# Mutating a minibinder against MraZ

The target was the transcriptional regulator MraZ from Roseobacteraceae.

Target sequence: MEREFTGVSRNKVDGKGRVSIPVKFRRVLQNCDADYTPDSPIRLHITFGDPSKRFLECWSADAYARLLARISAMKSGSAQKRIMSYYYKTMSETVTLDDTGRLVLSQELRDKIALDEEAAFEGHGEKFHILSPAEADQQAAAFAALLAELGQGDEHFDALSLLPDDPAPAGAE

Starting binder sequence: MTEKEAIKEARNAYFEAQKALVKLMKAAGGDDEESNEAKLAIFYERERVDKAYSREIKRIRKEFKNQ

Modelled complex:
């Protein structure tokens, strides 16, 4: 059962801002929604409050509930809680997919991420991103530069070496 | 200049302004009261920039619609 958003894809955005959500991502949205039934539309939560992010963050219902619970547990009155509440509670939209697996992105959301005729989709575990193809390409180039820096010119660099050594088994208690 | 080009210029300026404010937010990276007040001030400036961008996009679209 797919419970994490993984992989990349691209779909056209029509003149009204409609775009198809990848089939794999629709399955995760269904599997990670405790209230989902076959008679209800698939839903997700789009957060768009952090203006430094050139992408929309799209959350499953279960992942969004966990995020909100963590924000609610932050110290009342703290600057951090006010900022996180604004970014993720206030600047948030719950949307549903139509019968064909499409959602409508408002003109405002498309302008925030410079989305034109095509949208890129990137899985990031508990959430996925919607962004422009140009931004996706720019991020890929920046990531390649980071990997080159981390490898320090070592032609045998293997990114799996970034994983920590195997932790002690949880069952060894 | 076309509407599309004018919007692209506004988007680029907006992204650069927000990138600069993120750097400033990182520079204010303590947990004491003064650092938290600076973070809030920077947060409000990011919100102001976001609102100014939204107004400019609306202005551009209105301008070219009236042609």
């Amino acid at each position: 059962m797919e419970r994490e958003f993984t992989g990349v894809s691209r779909n056209k955005v029509d003149g009204k801002g409609r775009v198809s959500i990848p089939v794999k991502f629709r399955r995760v949205l269904q599997n990670c929604d405790a209230d989902y039934t076959p008679d209800s539309p698939i839903r997700l939560h789009i957060t768009f409050g952090d203006p430094s992010k050139r992408f929309l963050e799209c959350w499953s219902a279960d992942a969004y509930a966990r995020l909100l619970a963590r924000i609610s547990a932050m110290k009342s009155g703290s600057a951090q809680k006010r900022i996180m509440s604004y970014y993720y509670k206030t600047m948030s939209e719950t949307v549903t997919l139509d019968d064909t697996g499409r959602l409508v992105l408002s003109q405002e959301l498309r302008d925030k991420i410079a989305l034109d005729e095509e949208a890129a989709f990137e899985g990031h575990g508990e959430k996925f991103h919607i962004l422009s193809p140009a931004e996706a390409d720019q991020q890929a180039a920046a990531f390649a530069a980071l990997l080159a820096e981390l490898g320090q010119g070592d032609e045998h660099f293997d990114a799996l070496s970034l994983l920590p050594d195997d932790p002690a088994p949880a069952g060894a208690e | 200049m076309t509407e599309k080009e004018a919007i692209k210029e506004a988007r680029n300026a907006y992204f650069e302004a927000q990138k600069a404010l993120v750097k400033l937010m990182k520079a204010a990276g303590g947990d004491d009261e003064e650092s938290n007040e600076a973070k809030l001030a920077i947060f409000y400036e990011r919100e102001r920039v976001d609102k100014a961008y939204s107004r400019e996009i609306k202005r551009i679209r209105k301008e070219f619609k009236n042609q």

All structures and binding outcomes here are predictions, with no experimental measurements behind them.

## R11Y + K19E

Both mutations fell in binder helix 1. The starting design could not be placed reliably on the target, so R11 and K19 had no assignable contacts. Against that design, the variant likely won on binding, and it became the parent for further mutation.

Y11 packed against target I113 and A114, while E19 found no consistent partner. The aromatic ring may have supplied a nonpolar anchor, although the two mutations were not separated.

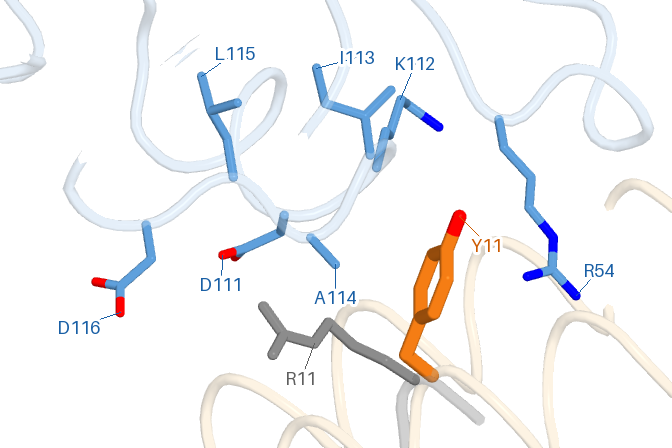
R11Y near target I113 and A114, with the old side chain in gray, the new one in orange and target residues in blue. In every panel, a dashed line is a polar contact in that particular model; the text goes by what most predictions agree on, which may be fewer bonds.

## K4E + R61I

In helix 1, K4 formed salt bridges with target D116 and E117. In helix 2, R61 lay against target Q107 and paired with D111. Predicted binding went sharply downward, and the parent was kept.

The variant had no reliable binding pose. Both mutations removed positive charge facing acidic target residues, and E4 probably added repulsion.

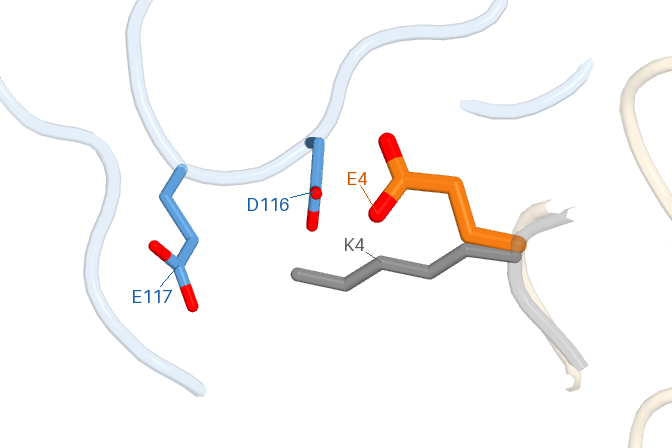
K4E beside target D116 and E117, with the variant laid onto the parent's pose.

## S54F

S54, in helix 2, had no lasting contact with the target. According to the structural model, S54F increased binding, and it was carried forward.

F54 rested against target E108, D111 and K112, and binder Y14 gained a hydrogen bond to that lysine. The ring probably covered the carbon portions of these charged side chains, which serine was too short to reach.

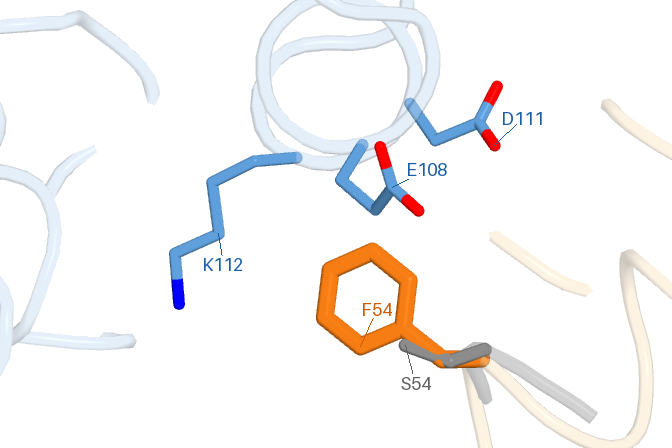
S54F with target E108, D111 and K112.

## Y44K + Y53F + I57R

Along helix 2, Y44 hydrogen-bonded to target R82, Y53 bonded to the backbone of target D111, and I57 grazed that same aspartate. The predicted effect on binding, judged against the parent, was a large reduction, and the variant was dropped.

No dependable pose emerged. Plausible causes included a lysine facing target R82 and the loss of the Y53 hydroxyl, but no single mutation could be blamed.

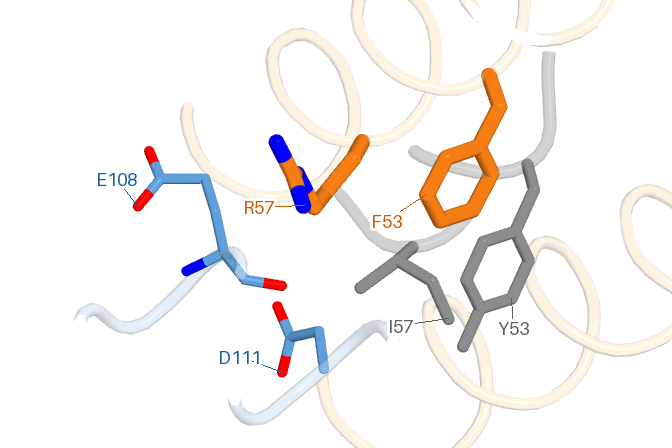
I57R and Y53F near target E108 and D111.

## Y14D + R61L

Y14, in helix 1, hydrogen-bonded to target K112, while R61 contacted target Q107 and D111. Against the parent, the pair likely lost heavily on binding and was discarded.

The variant's placement was too uncertain to assign contacts. Leucine could not reproduce the arginine's salt bridge, and aspartate lacked the tyrosine's reach, so either change could have contributed.

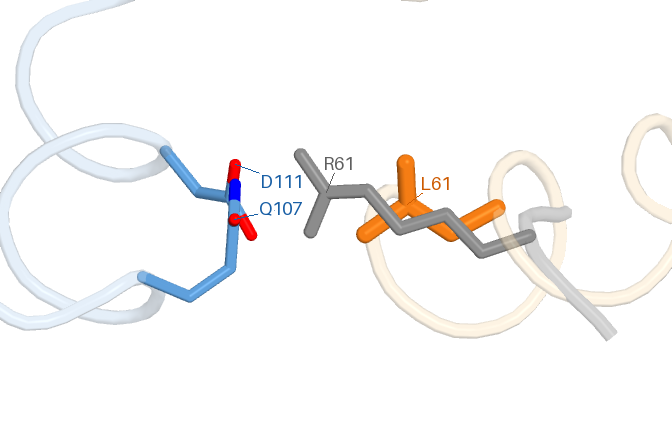
R61L beside target Q107 and D111.

## K39M + L40M + D50Q

In helix 2, K39 brushed target Q80 and I83, L40 sat against target A79, and binder D50 formed a salt bridge with target K112. Predicted binding moved strongly upward, making this variant the parent.

M39 packed against target A79, Q80 and I83, M40 against target A79, R82 and I83, and Q50 against target P51. Binder Y14 switched its hydrogen bond from target K112 to the P51 backbone, and binder F15 gained contact with target S52 and K53. Hydrogen bonds from binder D31 and Y44 to target Q80 and R82, respectively, disappeared. Flexible nonpolar side chains fitting around target A79 and I83 may have outweighed the lost polar contacts, though the credit belonged to all three mutations together.

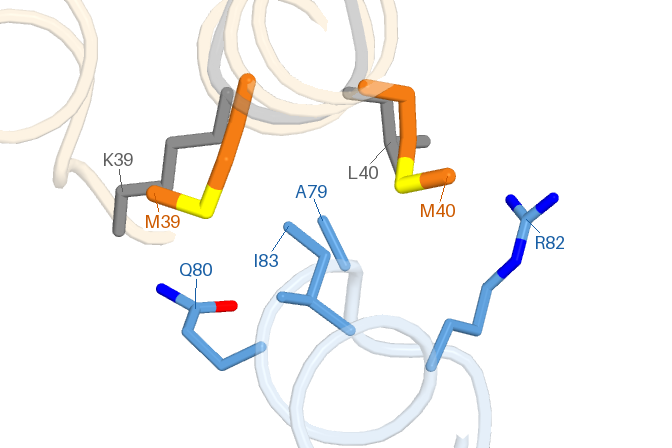
L40M and K39M with target A79, Q80, R82 and I83.

## F43W + R61F

F43, in helix 2, nestled against target I83, Y86 and Y87, and R61 still paired with target D111. According to the structural model, the mutations greatly decreased binding, so the parent stayed.

The variant could not be positioned with confidence. Tryptophan may have been too bulky for its site, and phenylalanine at position 61 offered no charge for the salt bridge.

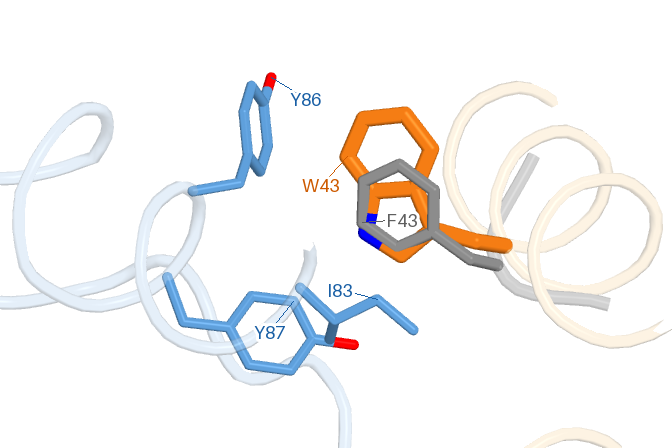
F43W with target I83, Y86 and Y87.

## Y44S + E47F + R61K

In helix 2, Y44 now only skimmed target R82, E47 leaned on target Y86, and R61 met target Q107 and D111. The computed effect on binding was a reduction, and none of the three was retained.

S44 had no stable contact, while F47 packed against target P51, Y86 and Y87. K61 kept the salt bridge but lost target Q107, and binder Y11 gained a hydrogen bond to target E135. The lost packing may have mattered, but these mixed changes did not clearly explain the result.

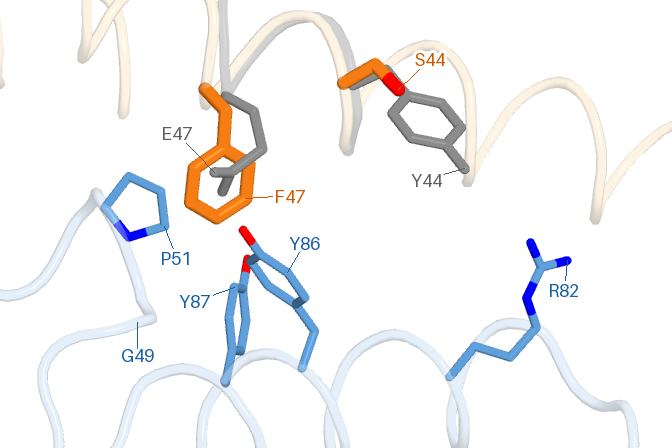
E47F and Y44S near target P51, R82, Y86 and Y87.

## F15M

F15, in helix 1, lay across target loop residues S52, K53 and R54. Against the parent, F15M likely tied on binding, and phenylalanine was kept.

M15 touched target S52 and R54 but not K53, and binder K4 gained a salt bridge with target E117. Another sizeable nonpolar side chain apparently served about as well as the ring.

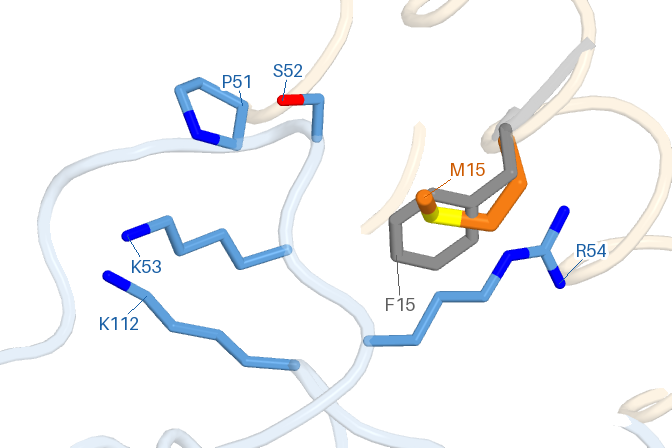
F15M beside target S52, K53 and R54.

## F15M + E19Q + M39F

In the parent, F15 covered target S52 through R54, E19 now formed a salt bridge with target R54, and M39 contacted target A79, Q80 and I83. The direction of predicted binding was downward, and the variant was set aside.

M15 again lost target K53, Q19 traded the salt bridge for a hydrogen bond to the target S52 backbone, and F39 missed target I83. Binder K4 picked up target E117. Since F15M alone had been neutral, the lost charge at position 19 or the rigid ring at position 39 seemed the likelier cause.

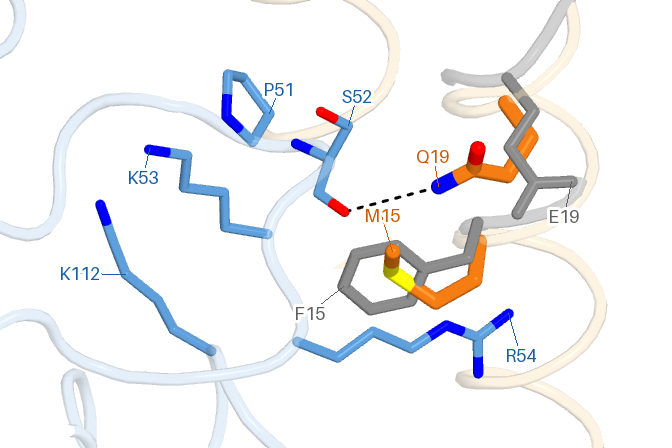
F15M and E19Q near target S52, K53 and R54.

## F43Y

This mutation added a hydroxyl to the binder ring that contacted target I83, Y86 and Y87. According to the structural model, it decreased binding substantially, and F43 was retained.

Y43 touched the same residues, and binder K4 gained a salt bridge with target E117, so the contacts alone did not explain the loss. The hydroxyl may have crowded the site or been buried without a hydrogen-bonding partner.

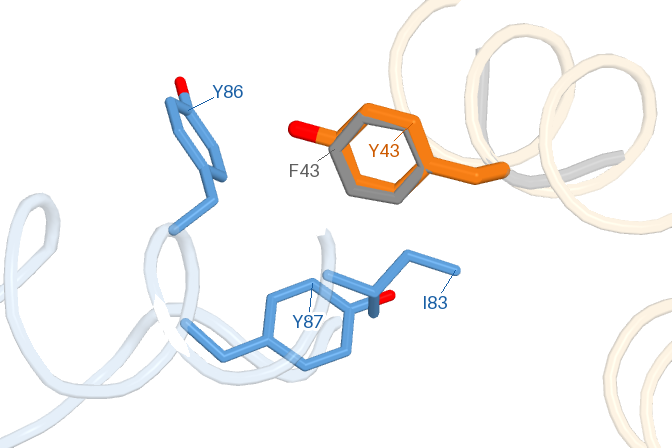
F43Y among target I83, Y86 and Y87.

## E19K

E19 paired with target R54, and this mutation restored the starting lysine. Judged against the parent, the expected effect on binding was a reduction, so glutamate stayed.

K19 made no persistent target contact, although binder K4 again gained target E117. This single change suggested that the acid at position 19 was useful, probably because it complemented the target arginine where lysine would repel it.

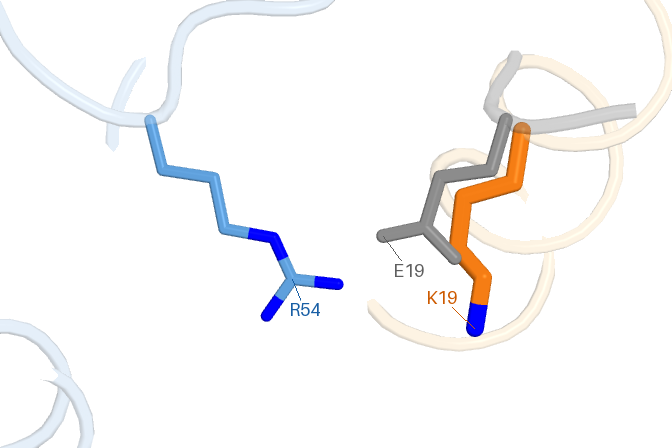
E19K beside target R54.

## M40L + F43V

M40 packed against target A79, R82 and I83, one helical turn from where F43 met target I83, Y86 and Y87. Against the parent, this variant likely lost on binding by a wide margin and was dropped.

L40 no longer reached target R82, and V43 kept only target I83. Binder M39 also lost target A79 and Q80, while binder K4 gained target E117. The shorter, branched side chains probably left the nonpolar patch underfilled.

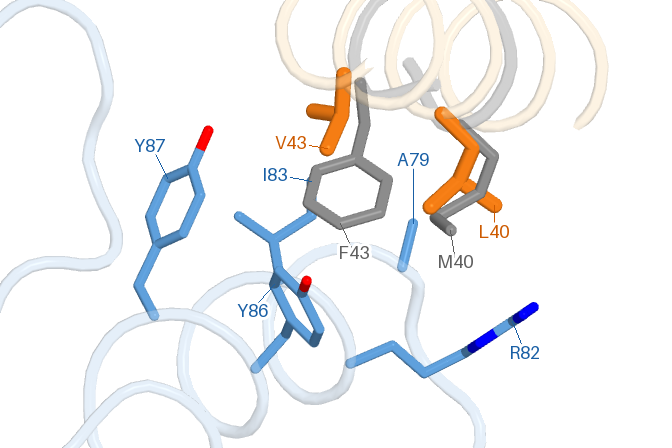
M40L and F43V with target A79, R82, I83, Y86 and Y87.

## G30F + Y44F + E47D

G30, in the binder's loop, lightly touched target Q80. Y44 grazed target R82, and E47 rested on target Y86. Predicted binding went steeply downward, leaving the parent unchanged.

F30 packed against target Q80 and hydrogen-bonded to it through its own backbone. F44 had no steady partner, and D47 scarcely reached target Y86. Binder E19 lost its salt bridge, and binder M39 lost target A79 and Q80. Replacing the flexible glycine may have shifted how the helices sat, but that mutation was not tested alone.

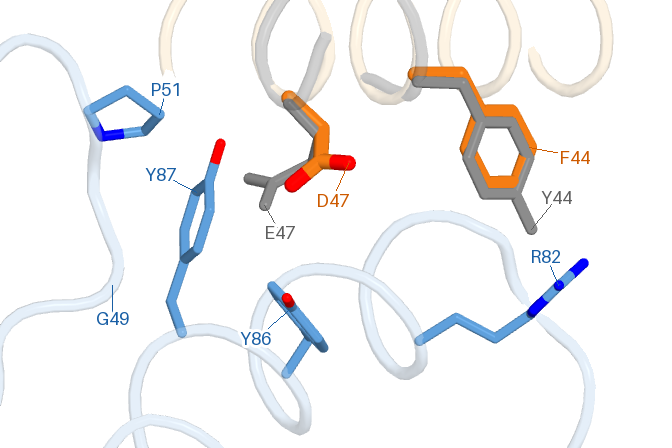
E47D and Y44F near target R82, Y86 and Y87.

## Y14L + N36D + M39Q

Y14 hydrogen-bonded to the target P51 backbone. In helix 2, N36 touched target A79, and M39 covered target A79, Q80 and I83. According to the structural model, the combination decreased binding, and it was not kept.

L14 had no consistent contact, Q39 retained only target A79, and D36 added a hydrogen bond to that alanine's backbone. Binder K4 and Q50 gained target E117 and K112, respectively, but binder E19 lost target R54. The losses at positions 14, 19 and 39 plausibly outweighed the gains.

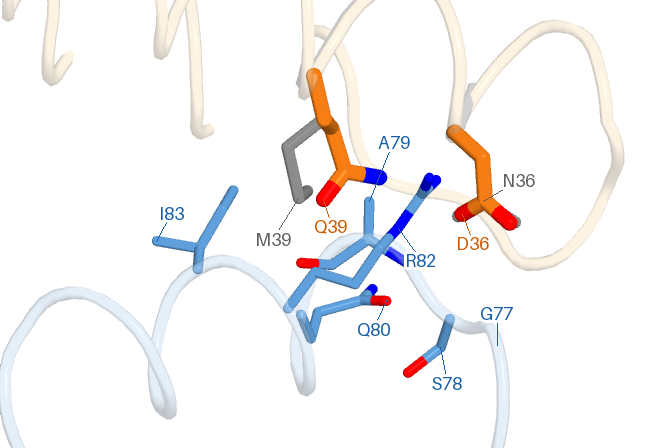
N36D and M39Q near target A79, Q80 and I83.

## Q18S

Q18, in helix 1, lay against target P51 and S52. The modelled effect on binding was a large reduction, and glutamine was retained.

S18 reached only target P51. Binder Y14 lost its hydrogen bond to that proline's backbone, F15 lost target K53, and E19 lost target R54. The longer glutamine therefore seemed to help seat this whole stretch of helix against the target loop.

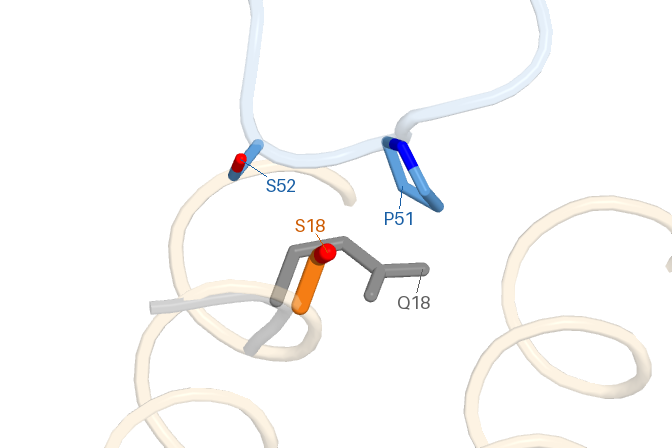
Q18S beside target P51 and S52.

## N36R + Y53F

N36 sat against target A79, and Y53 hydrogen-bonded to the target D111 backbone. Against the parent, the pair likely lost on binding and was discarded.

R36 still contacted target A79, whereas F53 only brushed target D111. The missing hydroxyl offered the simplest explanation, though a cost from the arginine could not be excluded.

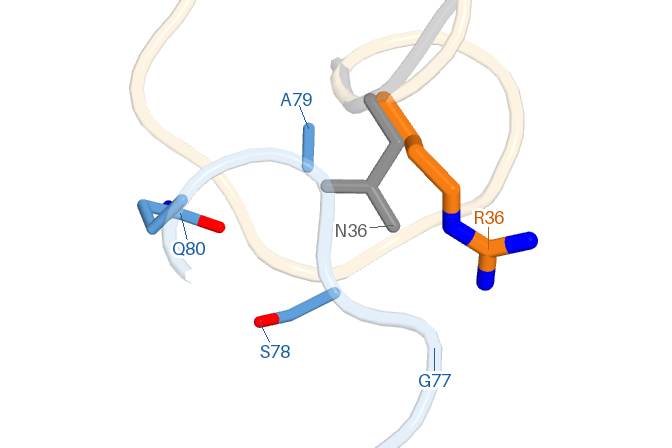
N36R near target G77, S78, A79 and Q80.

## R46M + E47Q

In helix 2, R46 formed a salt bridge with target D50, packed against target P51 and hydrogen-bonded to target S52 and Y87. E47 leaned on target Y86. Predicted binding moved upward, and both mutations were kept.

M46 retained only the packing against target P51, while Q47 lightly touched target G49, P51, Y86 and Y87. Binder Y11 gained a hydrogen bond to target E135, and binder Y14 and M25 gained packing against target P51 and I83, respectively. Neutral side chains may have been cheaper to remove from water, or allowed closer seating elsewhere. Their separate contributions remained unknown.

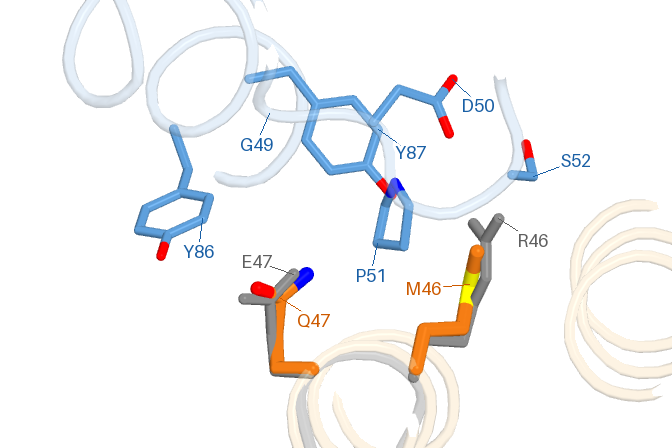
R46M and E47Q with target D50, P51, S52, Y86 and Y87.

## The resulting design

The best design carried R11Y + K19E + K39M + L40M + R46M + E47Q + D50Q + S54F. It had a confidently modelled interface and was predicted to bind far better than the start.

Final binder sequence: MTEKEAIKEAYNAYFEAQEALVKLMKAAGGDDEESNEAMMAIFYEMQRVQKAYFREIKRIRKEFKNQ

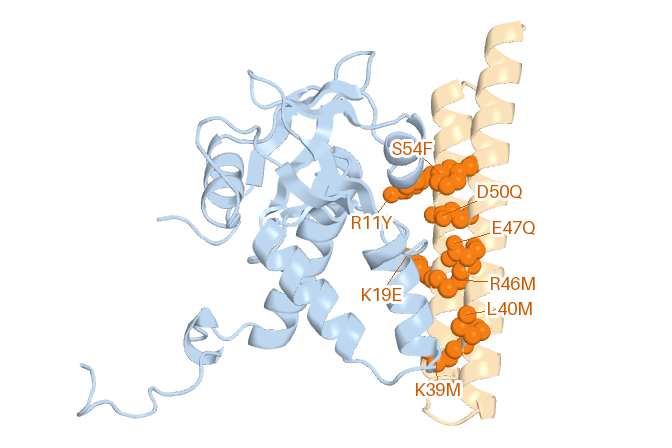
The whole final complex, with the target in pale blue, the binder in pale orange and side chains that differ from the start as orange spheres.

## What the predictions favored

The predictions favored nonpolar packing along the target helix bearing A79, I83, Y86 and Y87, supplied by methionines at binder positions 39 and 40 and phenylalanine at 43. Aromatic side chains also suited position 54, against target E108, D111 and K112, and probably position 11, against target I113 and A114.

Along the target loop from P51 to R54, the favored binder had glutamine at 18, tyrosine at 14 and either phenylalanine or methionine at 15. Neutral residues at 46, 47 and 50 faced target P51, although these arrived only in combined mutations. Elsewhere, complementary charges were retained: binder E19 with target R54, K4 with target D116, and R61 with target D111.

The clearest changes to avoid, each predicted to weaken binding alone, were F43Y, Q18S and E19K. Every variant with a nonpolar residue at 61 or without the Y53 hydroxyl also fared worse in the predictions, though each carried other mutations that may have shared the blame.